The target is a monooxygenase from Ponticaulis sp., or possibly one domain of it: MDVSRLLLFYQQGLMERKQQMKRLKASVLAAASLLATAPVFAEGVPVTAIVSFPLQAGMTTEQARDLYMTSAPQFQETDGLIRKYYLFDGEAAKGGGVYLWESRSAADALYTDEWKASLAERLGAEPNIQFFQSPVIVDNLTNEISATPATGE

The starting design is a minibinder of 68 residues: SEEKKLLEAAIKELKKELKKRKISPISEDSLQFALKQYIKAAEKSGSEDTIEEIVKKAANFIEAFKFI

Folding the sequences together gives this model.
């Protein structure tokens, strides 16, 4: 009596066997595709985005705060956003944001072509966006150091 | 003055436009800043922008902050 056949008996149903085979085939194909490409982006590594854009001369800190508050509540509900700083330099007539994301995929969901185009239309220039991996984060408010997990088991 | 009355009318229209666009209220100081920059730009360029056109430009500028 084969142990493998006993395990199939406990799993019940031809449907589960078909589903397991589909998952196995998909996993093999996905693994082969990943092996064919360079693993440049670790999905679990936090990403910092630095955004900058021009503002009009003569804006005050109070006016910038006032304008930035129009979007701040919605960023409390933005999936994968860990932290955000709004940036303002009145002398340089520049604004911006520093966004800490859980992953590059979470960041890319915000910085779409539509998002860039909307800002370019309204600000008169495309925003500048720089992406960095943030494999180590220090938070002195929570007294925590977060680091990318080791690959050890 | 007539300039003050025109600015007050533009502020009123800008508030209506921002509400239509579902943008949270901002201070009158910020509304004036946004309007004045486009009024001054129109005067400098010799443009004959209407109040409606000035309000639309100011609202577009303010709306950029909804995406940021």
């Amino acid at each position: 009596m084969d142990v493998s056949r006993l395990l199939l008996f406990y799993q019940q149903g031809l449907m589960e066997r078909k589903q397991q085979m589909k998952r196995l085939k998909a996993s093999v194909l996905a693994a082969a595709s990943l092996l064919a490409t360079a693993p440049v982006f670790a999905e679990g590594v936090p990403v910092t985005a630095i955004v900058s854009f021009p503002l009009q001369a003569g804006m005050t800190t109070e006016q910038a705060r006032d304008l930035y508050m129009t979007s701040a509540p919605q960023f409390q509900e933005t999936d994968g956003l860990i932290r955000k700083y709004y940036l303002f330099d009145g002398e340089a007539a520049k604004g911006g944001g520093v966004y800490l994301w859980e992953s590059r995929s979470a960041a890319d969901a915000l910085y779409t072509d539509e998002w860039k185009a909307s800002l370019a239309e309204r600000l008169g220039a495309e925003p500048n966006i720089q992406f960095f991996q943030s494999p180590v984060i220090v938070d002195n408010l929570t007294n925590e150091i977060s680091a990318t997990p080791a690959t050890g088991e | 003055s007539e300039e003050k009355k025109l600015l007050e009318a533009a502020i009123k229209e800008l508030k209506k436009e921002l509400k239509k666009r579902k943008i949270s209220p901002i201070s009158e100081d910020s509304l004036q800043f946004a309007l004045k920059q486009y009024i001054k730009a129109a005067e400098k360029s010799g443009s004959e922008d209407t109040i409606e056109e000035i309000v639309k430009k100011a609202a577009n500028f303010i709306e950029a902050f909804k995406f940021i």

The site combines nonpolar target residues such as F53, L55, M59, L67 and L119 with polar ones such as Q63, D66, T70 and R122. The binder meets it with helices 2 and 3, the loop before helix 2, and its last residue. Every structure and binding outcome here is computed, not measured. Each round mutates the best design so far, called the incumbent, and is compared with it.

Round 1. F61->W in the binder is expected to raise affinity for the target. In helix 3, F61 rests against the target's M59. Tryptophan keeps that contact and also reaches the target's Q56, L67 and L123, while the binder's F65 now meets M59 too. The larger ring plausibly covers more of this largely nonpolar patch. The variant becomes the incumbent.

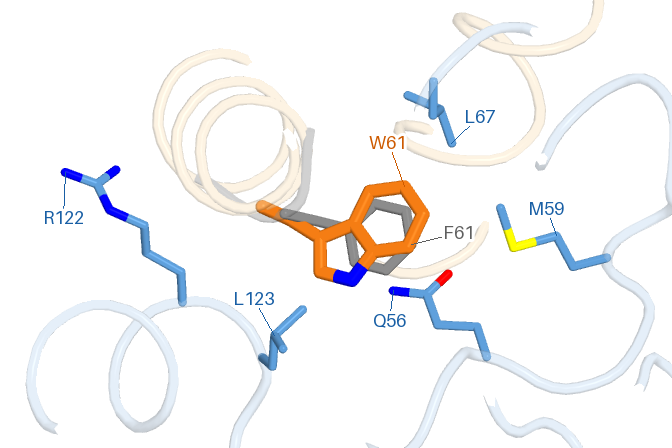
F61->W, with the old side chain in gray, the new one in orange, and target residues Q56, M59, L67, R122 and L123 in blue. These views use one predicted model apiece and draw its polar contacts as dashes; the text goes by what most predictions agree on, which may be fewer bonds.

Round 2. The E13->L variant is predicted to bind the target about as well as the incumbent. Neither glutamate nor leucine makes a lasting target contact from this helix 1 position, which probably explains why losing the charge matters little. E13 stays.

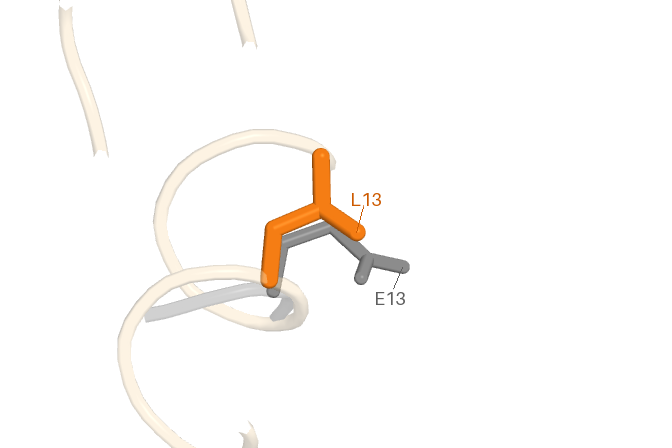
E13->L, with no target residue near enough to draw.

Round 3. If A64->R and I68->K are made, the binder is predicted to bind far worse. In the incumbent, A64 of helix 3 nestles against the target's R122 and L123, and the terminal I68 against its F53 and L119. The variant cannot be placed reliably, so its contacts are unknown. Long, positive side chains may suit neither spot, but we cannot divide the blame. Both mutations are dropped.

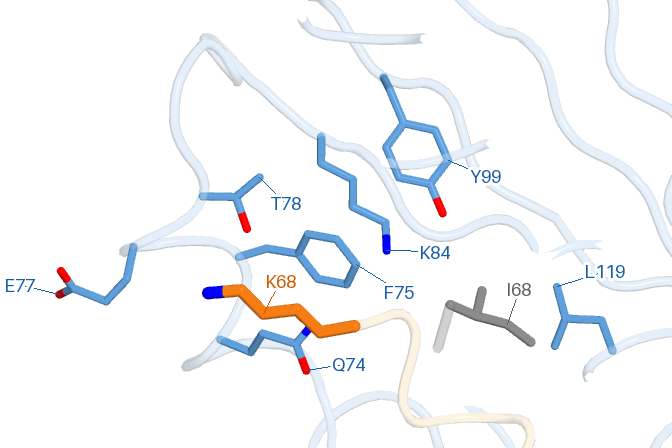
I68->K laid onto the incumbent's pose, near target residues including F75, K84, Y99 and L119.

Round 4. E63->R with I68->Q is a large predicted loss for binding. In helix 3, E63 forms a salt bridge with the target's R122, and arginine turns this into a meeting of like charges. The binder's Q68 keeps the backbone hydrogen bonds to the target's K84 and Y99 and still touches F53, but trades L119 for Y68, Y86 and a hydrogen bond to the G96 backbone. The binder's N60 also gains hydrogen bonds to the target's E121 and R122. Repulsion, the cost of burying an amide, or both may outweigh these additions. Neither mutation is kept.

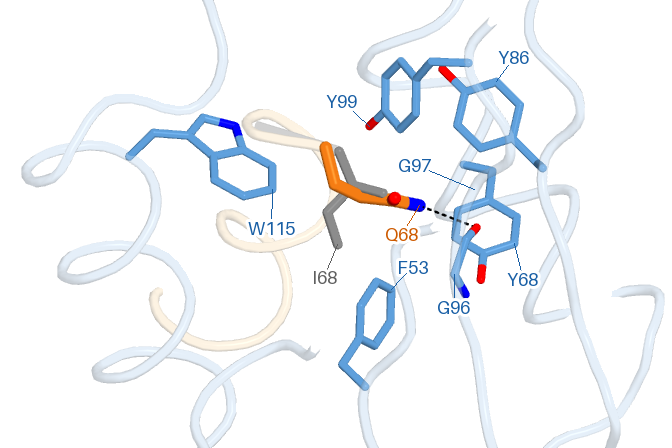
I68->Q among target residues including F53, Y68, Y86, G96 and Y99.

Round 5. S30->T in the binder: predicted to be on par with the incumbent. Threonine preserves the hydrogen bond from helix 2 to the target's D66 and, with its extra methyl group, leans on Q63, D66 and L67. Contacts elsewhere both form and break, perhaps cancelling out. S30 stays.

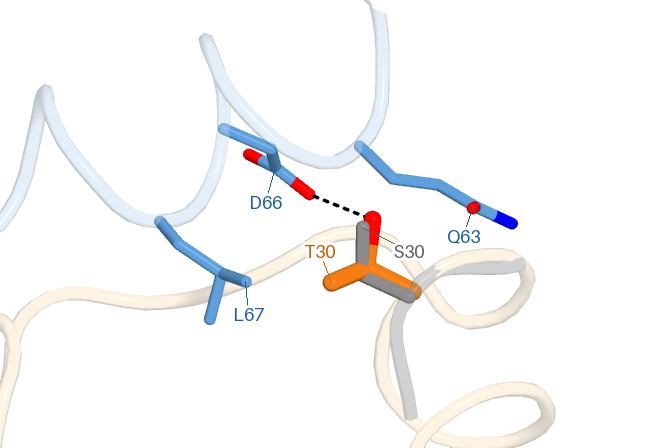
S30->T beside target residues Q63, D66 and L67.

Round 6. K66->N in the binder is expected to leave affinity intact. The lysine, late in helix 3, only grazes the target's T70, S71 and Q74, whereas asparagine hydrogen bonds to T70. An exposed hydrogen bond often earns little because it replaces one to water, and that may apply here. The incumbent stands.

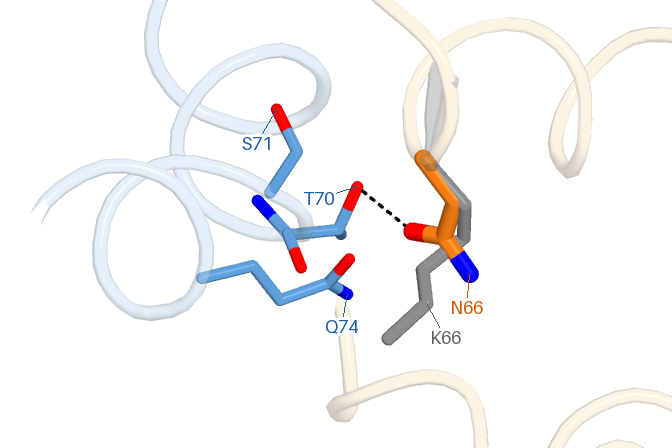
K66->N beside target residues T70, S71 and Q74.

Round 7. The F67->Y variant binds about equally well, according to the prediction. At the end of helix 3, either residue touches the target's R122 and makes a backbone hydrogen bond to W115. Tyrosine adds packing against the target's W115 and L119, and the contacts do not explain why this brings no gain. F67 stays.

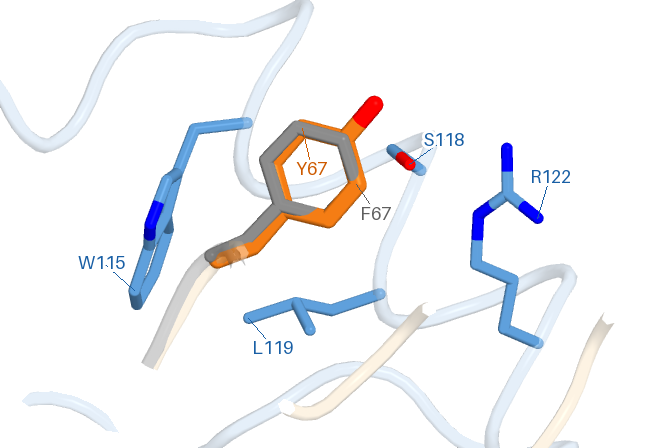
F67->Y with target residues W115, S118, L119 and R122.

Round 8. If I26->T and F65->S are made, the binder is expected to bind far worse. The loop residue I26 lies against the target's D66, while F65 of helix 3 fits among the target's L55, M59, L67 and Y68. No dependable bound structure emerges for the variant. Losing the ring is a plausible cause, though this pair alone cannot establish it. Both mutations are discarded.

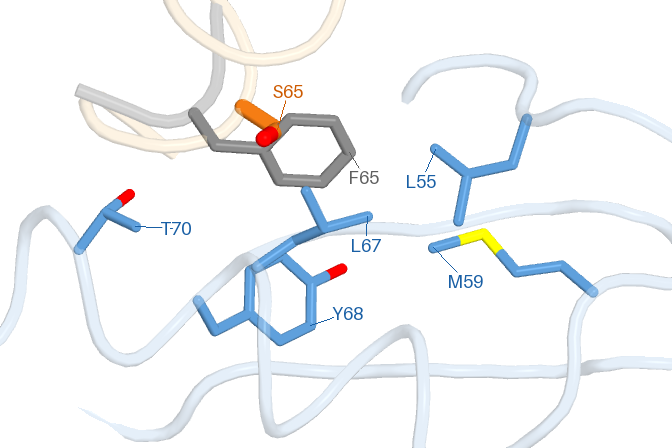
F65->S laid onto the incumbent's pose, with target residues L55, M59, L67, Y68 and T70.

Round 9. I26->L is predicted to be binding-neutral. Leucine holds the loop's contact with the target's D66 and adds one with L67. The two isomers are alike in size and greasiness, so they probably do much the same job. The mutation is not kept.

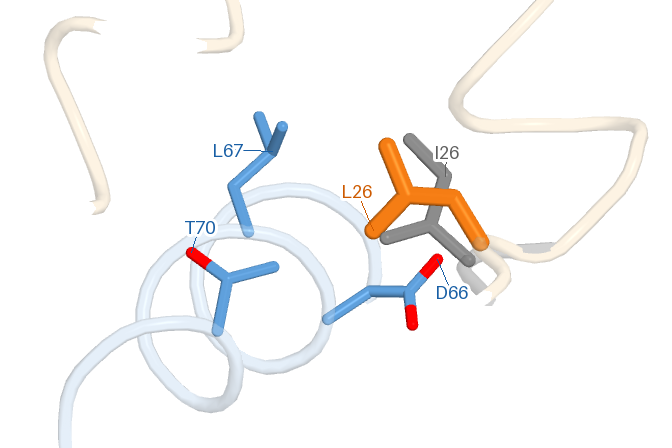
I26->L beside target residues D66, L67 and T70.

Round 10. F65->S alone: predicted to be a far poorer binder than the incumbent. Serine retains the backbone hydrogen bond to the target's S71 and adds a hydrogen bond to T70, but the packing against L55, M59, L67 and Y68 disappears. A small polar group apparently cannot replace a buried ring. This mutation would suffice to account for round 8, and F65 stays.

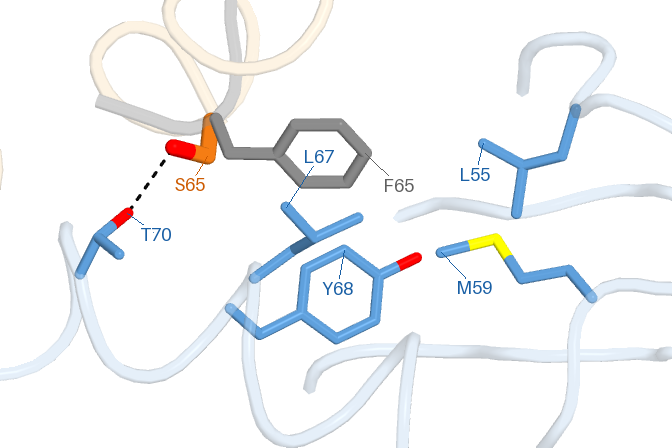
F65->S with target residues L55, M59, L67, Y68 and T70.

Round 11. I62->F with I68->V is expected to lower affinity. Binder position 62, in helix 3, still touches the target's L67, and V68 keeps the contacts of I68. Elsewhere, the binder's I26 shifts from the target's D66 to T70, its F65 loses the target's M59, and its F67 loses R122. The bulkier F62 may unsettle nearby packing, but neither mutation is tested alone. The incumbent stands.

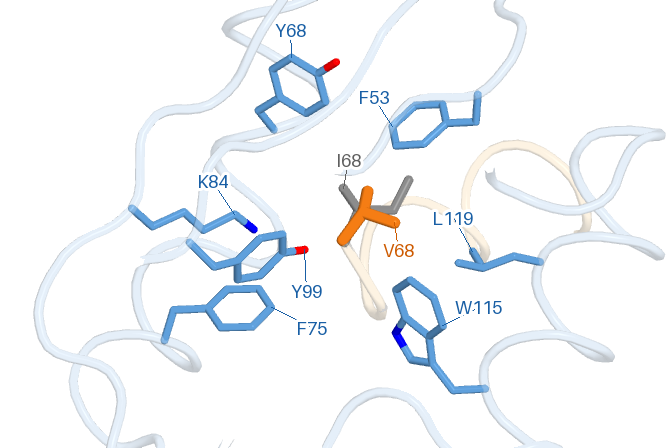
I68->V among target residues including F53, Y68, K84, Y99 and L119.

Round 12. The E53->Q variant is computed to bind about equally well. This part of helix 3 has no persistent contact with the target before or after, so the charge seems unimportant to the interface. E53 stays.

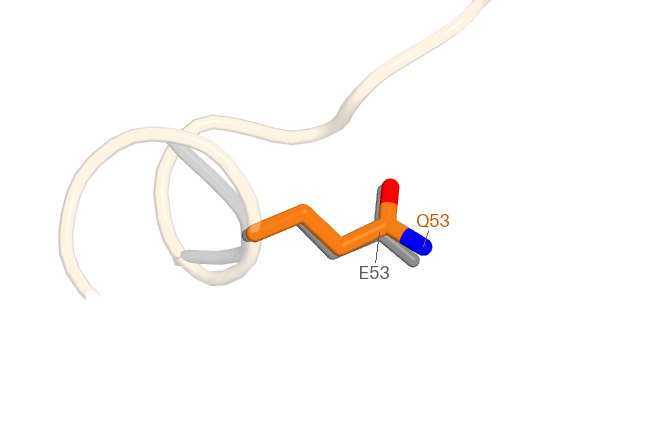
E53->Q, with no target residue within drawing range.

Round 13. If I26->K and I68->V are made, the binder is predicted to bind better. Where I26 simply touches the target's D66, K26 lies along D66 and L67 and hydrogen bonds to T70 and the D66 backbone. Lysine seems suited to this mixed surface, having a nonpolar stem and a polar tip. The binder's V68 keeps the terminal contacts and adds the target's Y68, while its I23 and F67 lose the target's T70 and R122, respectively. Round 11 makes it tempting to credit lysine, but the gain belongs to the pair. Both mutations join W61 in the new incumbent.

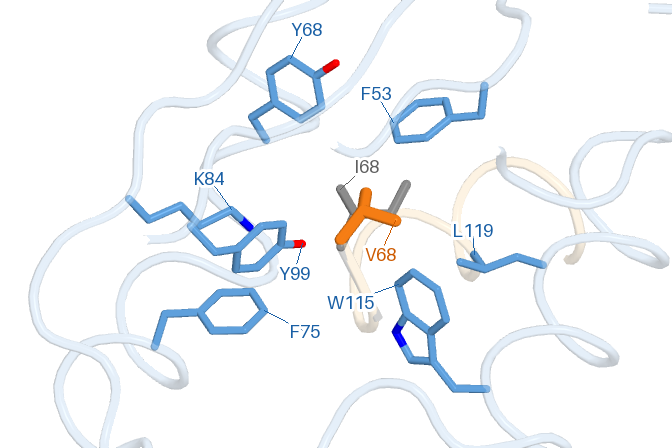
I68->V surrounded by target residues including F53, Y68, K84, Y99 and L119.

Round 14. V68->Y is a predicted loss for binding. The new tyrosine touches the target's F53, Y68 and L119, as valine does, and reaches G96. However, its backbone now hydrogen bonds to the target's S71 instead of K84 and Y99. The large ring probably pushes the chain end out of place. V68 stays.

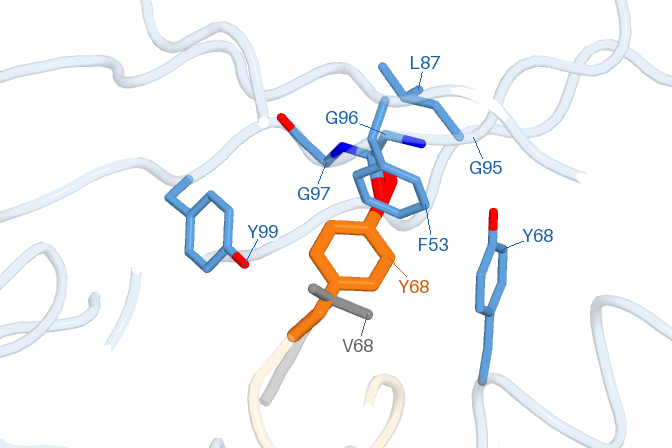
V68->Y among target residues including F53, Y68, G96 and Y99.

Round 15. K26->V with V68->I: expected to be a poorer binder than the incumbent. In the loop, V26 touches only the target's L67, giving up the hydrogen bonds to D66 and T70. The binder's I68 keeps its backbone bonds but loses the target's Y68. Either change could contribute, so the two positions remain entangled. The incumbent stands.

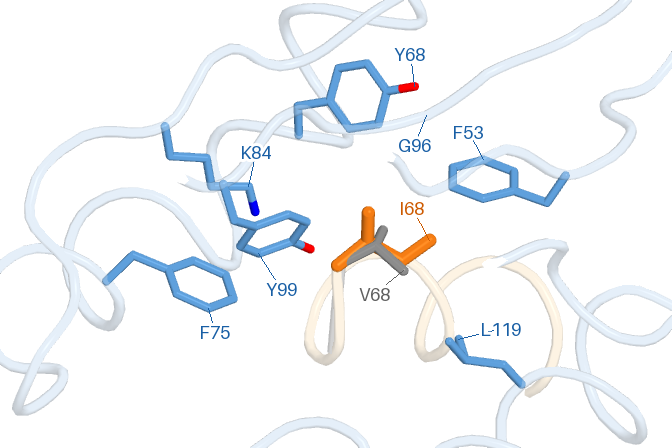
V68->I among target residues including F53, Y68, K84, Y99 and L119.

Round 16. S27->E with Y38->F is expected to leave affinity intact. The loop residue E27 keeps the backbone hydrogen bond to the target's D66, but replaces serine's side-chain bond with packing and a nearby like charge. In helix 2, position 38 goes from brushing the target's R122 to brushing Q56, and the binder's F33 gains the target's A57. The contacts do not make clear why the added charge is tolerated. Neither mutation is kept.

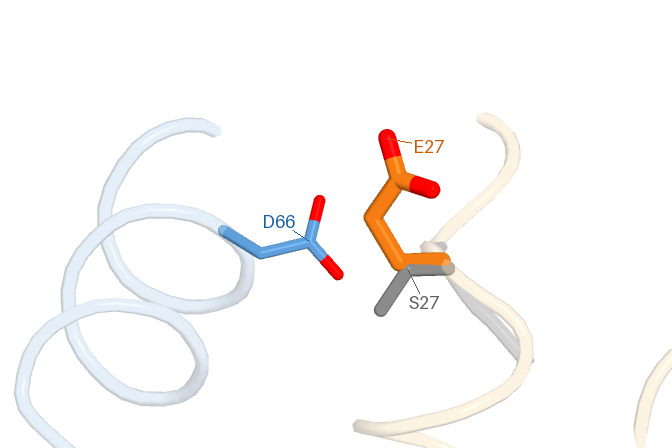
S27->E beside target residue D66.

The best design overall carries I26->K, F61->W and I68->V. Its interface is modelled with confidence, and it is predicted to bind far better than the start. Its sequence is: SEEKKLLEAAIKELKKELKKRKISPKSEDSLQFALKQYIKAAEKSGSEDTIEEIVKKAANWIEAFKFV

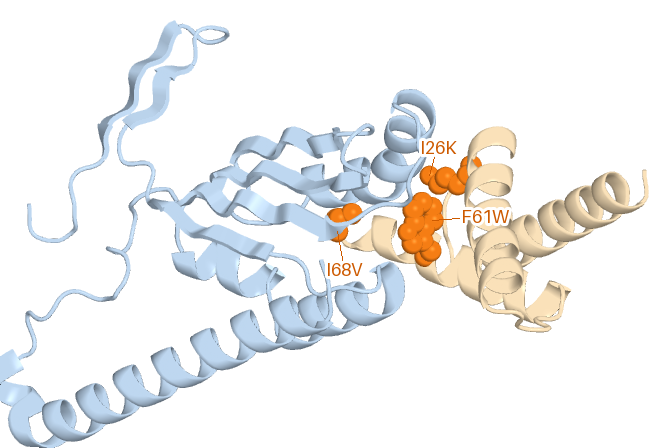
The final complex, with the target in pale blue, the binder in pale orange, and the side chains changed from the start as orange spheres.

For this target, the predictions favor an aromatic core on binder helix 3: F65 among the target's L55, M59, L67 and Y68, and W61 across its Q56, M59 and L67. Single mutations support both choices. At binder position 68 they favor a compact nonpolar side chain, valine in the best design, that meets the target's F53 and L119 while the backbone bonds to K84 and Y99.

Around this core, the favored design has K26 bonding to the target's D66 backbone and T70, an acidic E63 paired with the target's R122, and a small A64 beside it, although these preferences rest on paired mutations. The predictions argue against a small polar residue at binder position 65 or a bulky ring at 68, and less certainly against positive charge at 63 or 64, a polar side chain at 68, or a ring at 62. The substitutions tried at 13, 27, 30, 38, 53, 66 and 67 change predicted binding little, even where they add contacts.